# Mutating a minibinder against an archaeal winged-helix protein

The target was an ArnR1-like winged helix-turn-helix domain-containing protein from Archaea.

Target sequence: MIKITKTQRLILYSLGQFYKSLNQPLSEKHLKLRTSKIAFIELLLSSRIMGKQERALYKNLETLEDKKLIEYHNRKIKLTEKGVKIIDKINKEVKQFNNVKEYFKEVKKPKRKLQTTIS

Starting binder: SFSKKELREMKKEVEDNLKDAQKAFKAWEKSDDDDDKEAQLDLYTAVAKFIHAAVMYQYALKQSQ

Backbone model:
Amino acid sequence: MIKITKTQRLILYSLGQFYKSLNQPLSEKHLKLRTSKIAFIELLLSSRIMGKQERALYKNLETLEDKKLIEYHNRKIKLTEKGVKIIDKINKEVKQFNNVKEYFKEVKKPKRKLQTTIS
Amino acid sequence: SFSKKELREMKKEVEDNLKDAQKAFKAWEKSDDDDDKEAQLDLYTAVAKFIHAAVMYQYALKQSQ
């Protein structure tokens, strides 16, 4: 089992979303990124959602690489098969969570999940 | 190509989604054990929206050169 921190999970998920978004405008199956590691890092730093220190972000990325969840090829970041599996699990959790939220909005959140006998 | 109006709307979406992601991040930092999973999943959702909007805006800017 590959163990990563919550911040590392967020970084990995963000990378997955970054690649997913880059593929959608071109309607292409593979992503031939000219987007460098620096472009992804700059996006994350400007958002301030991963912390403020660039060195901390690089350290987390190094750990993700050491655990074989990402790879670097010619200044580009690539997701490994193991990395994609973790991202897919996160995507399923997010989808299930959002489905539950929309259900509760529609029915104004039932107070109990018990079988309610309405006579 | 994209019109000036479309680019303005896309930029606003990036800015709004960034604010939402920052708000979600602060809420996650302040969450307790009972709310931590919900706050984390809300954060993932907000970050995804921000990244998508940012990438689409960058693409639109390049197409309008």
């Amino acid at each position: 089992m590959i163990k990563i921190t919550k911040t590392q999970r967020l970084i990995l998920y963000s990378l997955g979303q970054f690649y997913k978004s880059l593929n959608q405008p071109l309607s292409e199956k593979h992503l031939k990124l000219r987007t460098s590691k620096i472009a992804f890092i700059e996006l994350l730093l400007s958002s301030r959602i991963m912390g403020k220190q660039e060195r901390a972000l690089y350290k987390n990325l190094e750990t993700l690489e050491d655990k074989k969840l990402i790879e670097y090829h010619n200044r580009k970041i690539k997701l490994t098969e193991k990395g994609v599996k973790i991202i897919d699990k996160i995507n399923k959790e997010v989808k299930q969570f959002n489905n539950v939220k929309e259900y509760f909005k529609e029915v104004k959140k039932p107070k109990r999940k018990l079988q309610t006998t309405i006579s | 190509s994209f019109s000036k109006k479309e680019l303005r709307e896309m930029k606003k979406e990036v800015e709004d989604n960034l604010k939402d992601a920052q708000k979600a991040f602060k809420a996650w930092e302040k969450s307790d054990d009972d709310d931590d999973k919900e706050a984390q999943l809300d954060l993932y959702t907000a970050v995804a929206k921000f990244i998508h909007a940012a990438v689409m805006y960058q693409y639109a800017l390049k197409q309008s050169q």

Every structure and binding outcome here was predicted by computer rather than measured.

## Mutant 1: F25Y, Y44N, I51T

These mutations were predicted to impair binding severely, so the starting design remained the current lead. Binder F25 had touched target I49, and I51 had nestled among target S14, Q17, F18 and L43. Binder Y44 had hydrogen-bonded to target R9 while covering L10, Y13, I90 and V94. The mutant could not be placed reliably. Small polar replacements at 44 and 51 plausibly left those largely greasy patches underfilled.

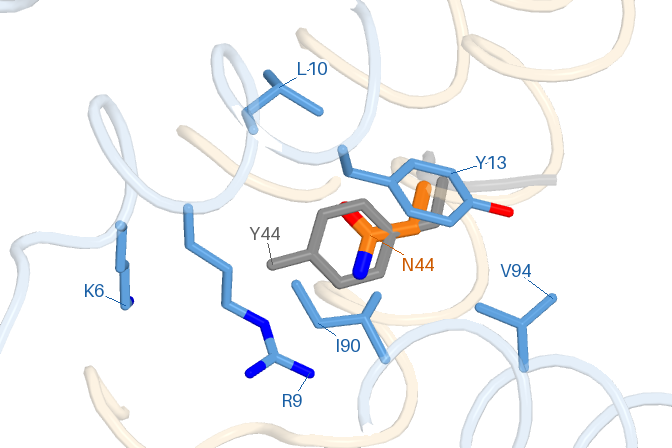
Y44N beside target K6, R9, L10, Y13, I90 and V94, with the old side chain gray, the new one orange and target residues blue. Dashes in these pictures mark polar contacts in a single prediction; some don't hold up in repeat predictions, and the text doesn't count them.

## Mutant 2: A21R, F50L, V55H

In the prediction, this set made the binder far weaker than the current lead. Binder A21 had grazed target I49, F50 had rested on target L43 and S47, and V55 on target F18, S21 and L22. No dependable complex emerged, though larger, more polar residues at 21 and 55 may have suited their hydrophobic neighbors poorly.

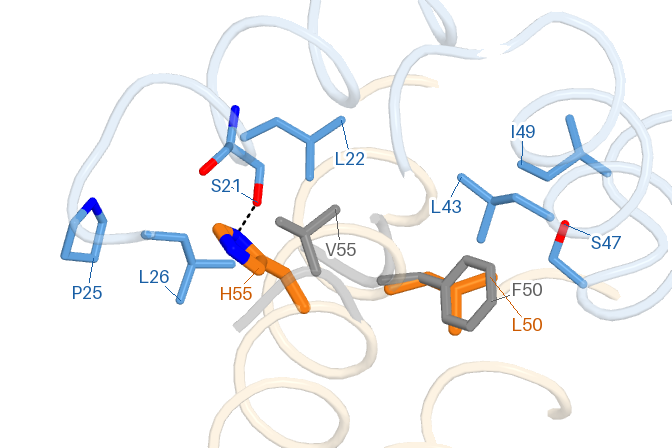
V55H and F50L near target S21, L22, L43, S47 and I49.

## Mutant 3: L43F, I51R

This pair strongly disfavored predicted binding and left the binder's placement uncertain. Binder L43 had leaned on target L10, and I51 had occupied the patch around target F18. Burying a long, charged arginine there would likely be costly, although the bulkier phenylalanine may have contributed.

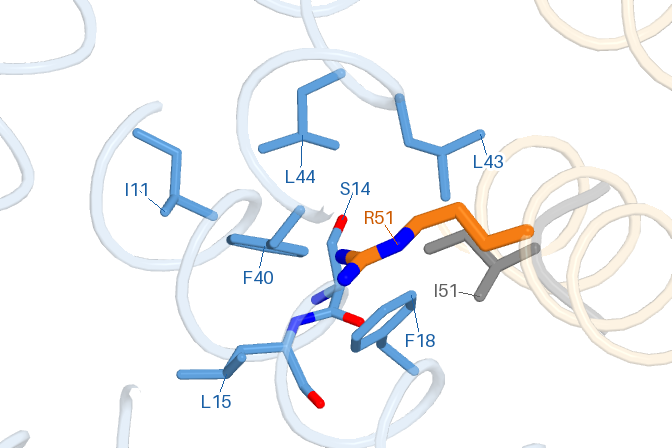
I51R, laid onto the earlier design's pose, among target S14, L15, F18, F40 and L43.

## Mutant 4: E38M, D42E

The computed result was an improvement, and both mutations entered the current lead. Both binder positions still lay against target F97, and E42 preserved the salt bridge to target K101. Methionine may suit an aromatic face better, and glutamate offers more reach than aspartate, but the unchanged partners leave the gain unexplained.

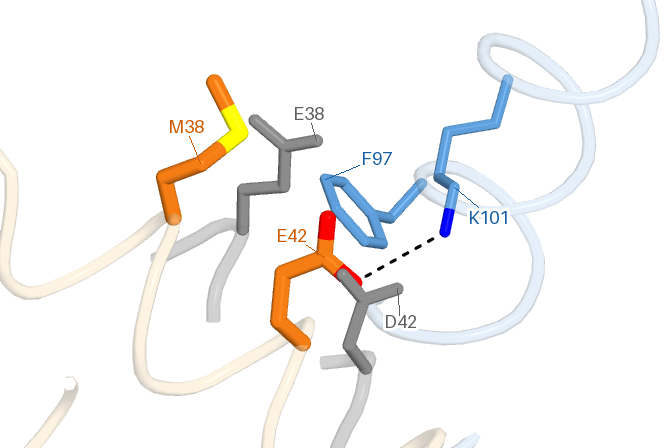
D42E and E38M beside target F97 and K101.

## Mutant 5: Q22R, F25Y, L41M

These mutations were predicted to make the binder stronger, and all were carried forward. Binder R22 kept the hydrogen bond to the target's S47 backbone and added packing against I49. Binder Y25 reached beyond target I49 to L10 and M50, while M41 retained target E93, V94 and F97. Binder L18 and A21 also settled against target I49, suggesting that fuller coverage of this loop helped.

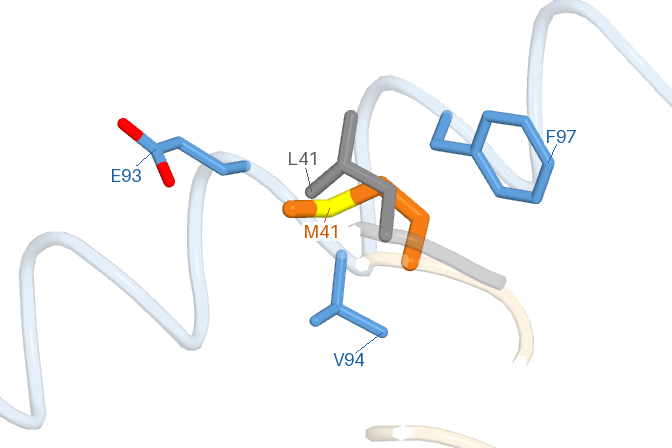
L41M beside target E93, V94 and F97.

## Mutant 6: L18R, S64N

This pair favored binding in the model and joined the current lead. Binder R18 gave up leucine's contact with target I49 but stayed against S47 and hydrogen-bonded to its backbone. Binder R22 moved its own bond from the backbone of target S47 to that of I49. Arginine is a good donor for exposed backbone carbonyls, a plausible source of the gain, since binder position 64 had no lasting target contact before or after.

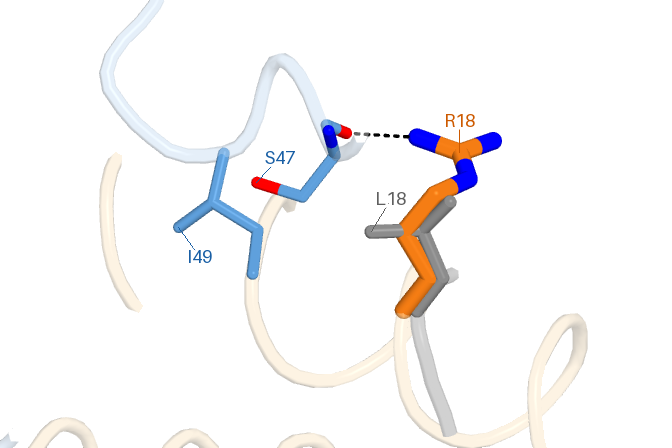
L18R beside target S47 and I49.

## Mutant 7: W28F, M38E, L43V

The prediction was a wash, and the current lead stood. Binder F28 kept target K6, adding a backbone hydrogen bond to it and contact with L10. Binder E38 and V43 retained target F97 and L10, respectively. Salt bridges from binder D36 to target K6 and binder K37 to target E93 disappeared, perhaps offsetting the gains.

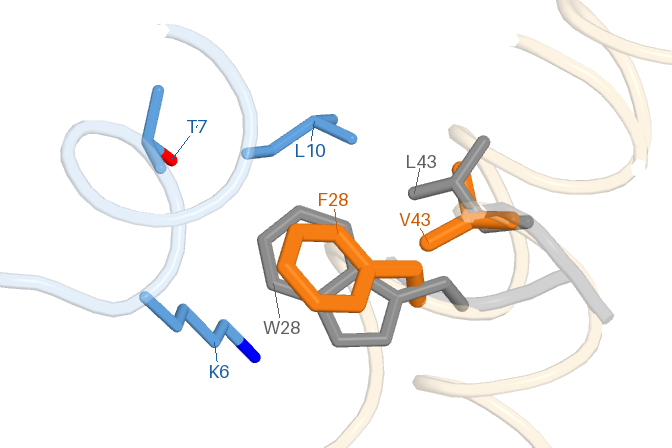
W28F and L43V near target K6, T7 and L10.

## Mutant 8: R18K, Y25R, A48L

The modelled binder became much weaker with this set. Binder positions 18 and 22 lost their bonds to the target backbone, and R22 approached the like charge of target R48. Binder R25 bonded to the backbone of target I49 but let go of L10, while binder L48 kept alanine's partners, target Y13 and Q17. A disturbed grip on the loop may explain the drop.

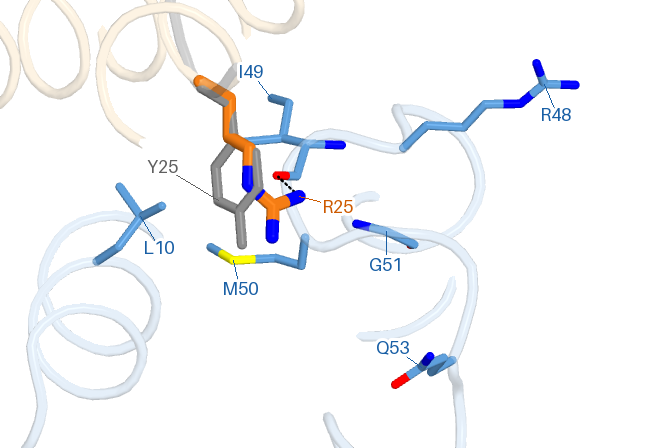
Y25R near target L10, R48, I49 and M50.

## Mutant 9: W28F, A48G

These mutations had a roughly neutral influence on predicted binding and were not kept. Binder F28 lay against target K6, as tryptophan had. Without alanine's methyl group, binder G48 only brushed target Y13 and Q17. A new backbone hydrogen bond between binder Y44 and target Y13 may have compensated.

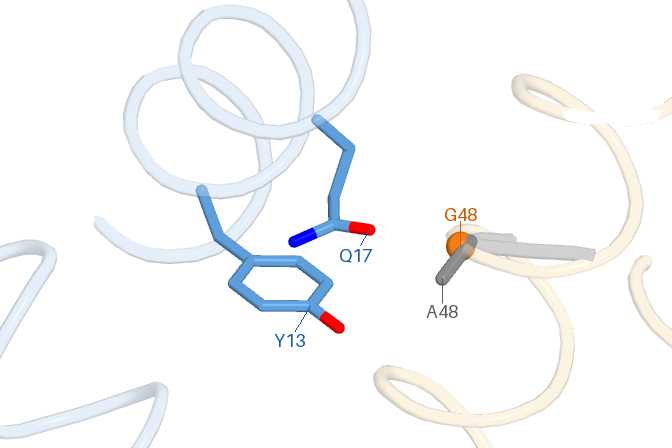
A48G beside target Y13 and Q17.

## Mutant 10: D36V, Y44F

The model called this a probable tie, leaving the current lead in place. Binder V36 could not form aspartate's salt bridge with target K6. Binder F44 lost the hydrogen bond to target R9 but packed against it and still covered L10, Y13, I90 and V94. The ring therefore seemed more important than its hydroxyl.

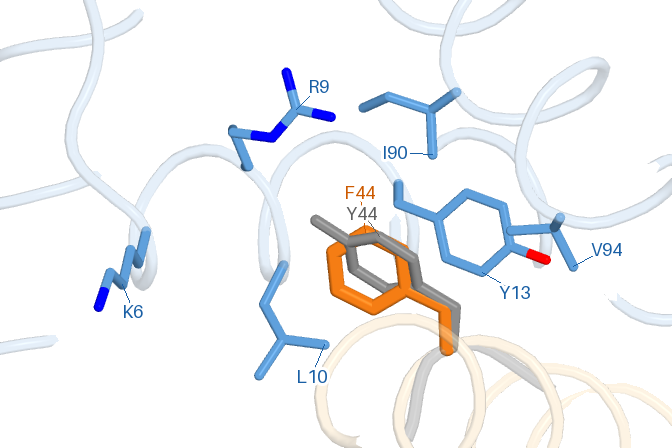
Y44F among target R9, L10, Y13, I90 and V94.

## Mutant 11: R22F, A48Q

This pair was predicted to weaken the binder. Binder F22, whose side chain cannot donate a hydrogen bond, left target I49 for R48, and binder R18 lost its bond to target S47. Binder Q48 touched target Q17 but no longer Y13. Either site could account for the decline.

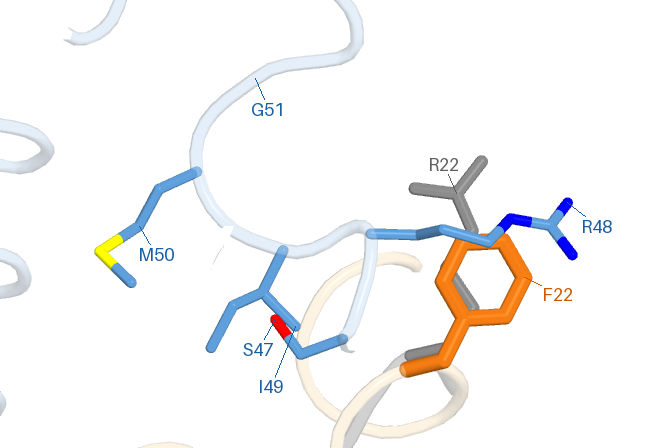
R22F beside target S47, R48, I49, M50 and G51.

## Mutant 12: R22I, F50V

These substitutions heavily disfavored modelled binding. Binder I22 traded arginine's packing and backbone bond at target I49 for contact with R48. Binder V50 kept target I49 but fell short of L43 and S47, which phenylalanine had reached. The smaller side chain probably compounded the looser hold on the loop.

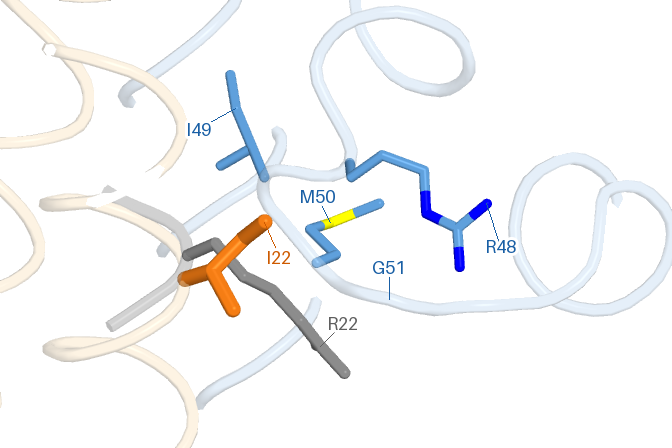
R22I beside target R48, I49, M50 and G51.

## Mutant 13: F50L, V55T

The predicted effect was a large impairment. Binder L50 lost target L43, and binder R18 lost its bond to target S47. Binder T55 kept valine's neighbors, target F18, S21 and L22, but brought a hydroxyl into a mostly nonpolar spot. Both reduced packing and added polarity may have mattered.

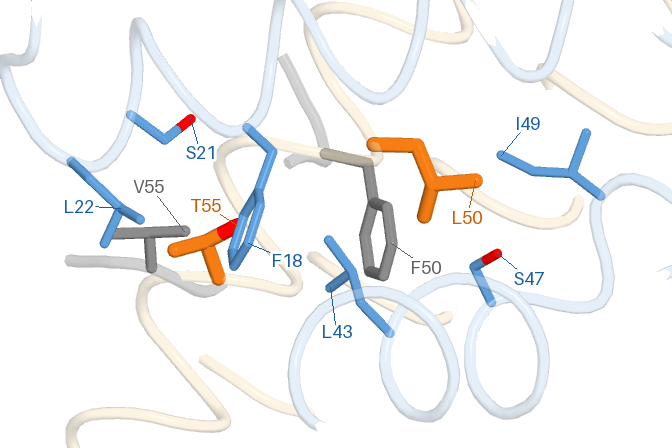
V55T and F50L near target F18, S21, L22, L43, S47 and I49.

## Mutant 14: L43M, I51Q, H52T

This set left the binder with far lower expected affinity than the current lead. Binder M43 still touched target L10, but Q51 only skimmed the patch around target F18 that isoleucine had filled. Binder T52 lost histidine's hydrogen bond to target Q24. Every polar replacement at 51 had now accompanied a steep fall, suggesting a need for hydrophobic packing, though none was tested alone.

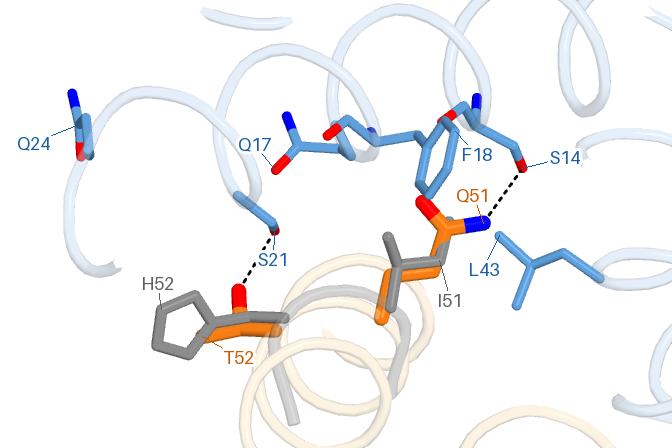
I51Q and H52T near target S14, Q17, F18, S21 and Q24.

## Mutant 15: R22E, M41S, E42M

These mutations disfavored computed binding. Binder E22 lost the backbone bond to target I49 and lay against R48 instead. Binder S41 retained target F97 but was apparently too short for E93 and V94. Binder M42 gave up both target F97 and the salt bridge with K101, so the cost may have been shared.

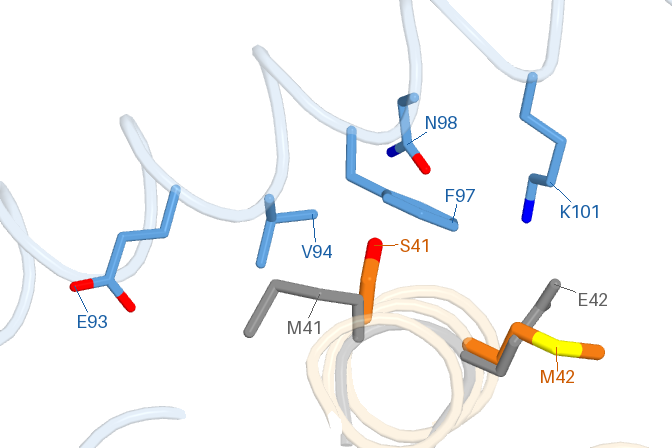
M41S and E42M near target E93, V94, F97, N98 and K101.

## Mutant 16: M38F, F50W

Predicted binding came out about level, and neither mutation was adopted. Binder F38 rested on target F97, as methionine had. Binder W50 kept target L43, S47 and I49 and added L44, while binder I51 slipped off target L43. The site seemed to have room for a larger ring, with no evident benefit.

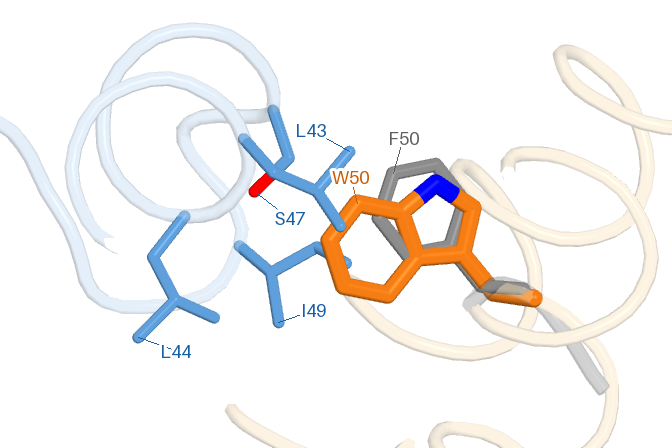
F50W among target L43, L44, S47 and I49.

## Mutant 17: K37M, Q40F

The model rated this binder weaker than the current lead. Binder M37 lost lysine's salt bridge with target E93. Binder F40 pressed against target K6, where glutamine had only grazed K6 and R9. The added packing apparently did not repay the loss of polar residues beside this charged surface.

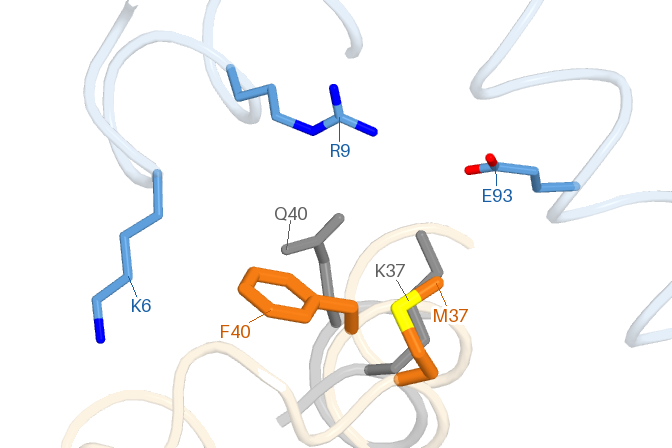
Q40F and K37M near target K6, R9 and E93.

## What this target wants from a binder

Mutant 6 was the best design overall, with a confidently modelled interface and far better predicted binding than the start. It carried L18R, Q22R, F25Y, E38M, L41M, D42E and S64N.

Final binder: SFSKKELREMKKEVEDNRKDARKAYKAWEKSDDDDDKMAQMELYTAVAKFIHAAVMYQYALKQNQ

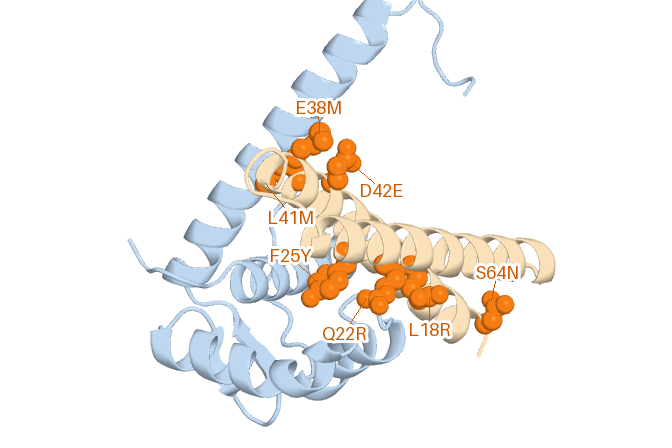
The final complex, with the target pale blue, the binder pale orange and side chains that differ from the start as orange spheres.

Because mutations came in groups, preferences at single positions are inferences. On the binder's second helix, the predictions favored a hydrophobic core: aromatic rings at 44 and 50, isoleucine at 51 and valine at 55. Small residues were tolerated at 48. Around target F97, the preferred combination was binder M38, M41 and E42, with the glutamate paired to target K101.

On the first helix, the predictions favored arginines at 18 and 22, donating hydrogen bonds to the backbone of target S47 and I49, together with tyrosine at 25 covering target L10, I49 and M50. Binder positions 28, 36, 38 and 43 appeared more forgiving.

The predictions argued against polar residues at binder positions 51 and 55, smaller nonaromatic residues at 44 and 50, larger ones at 48, and replacing R22 with a side chain that cannot donate a hydrogen bond. They also disfavored making 37 and 40 hydrophobic together beside the target's charged residues.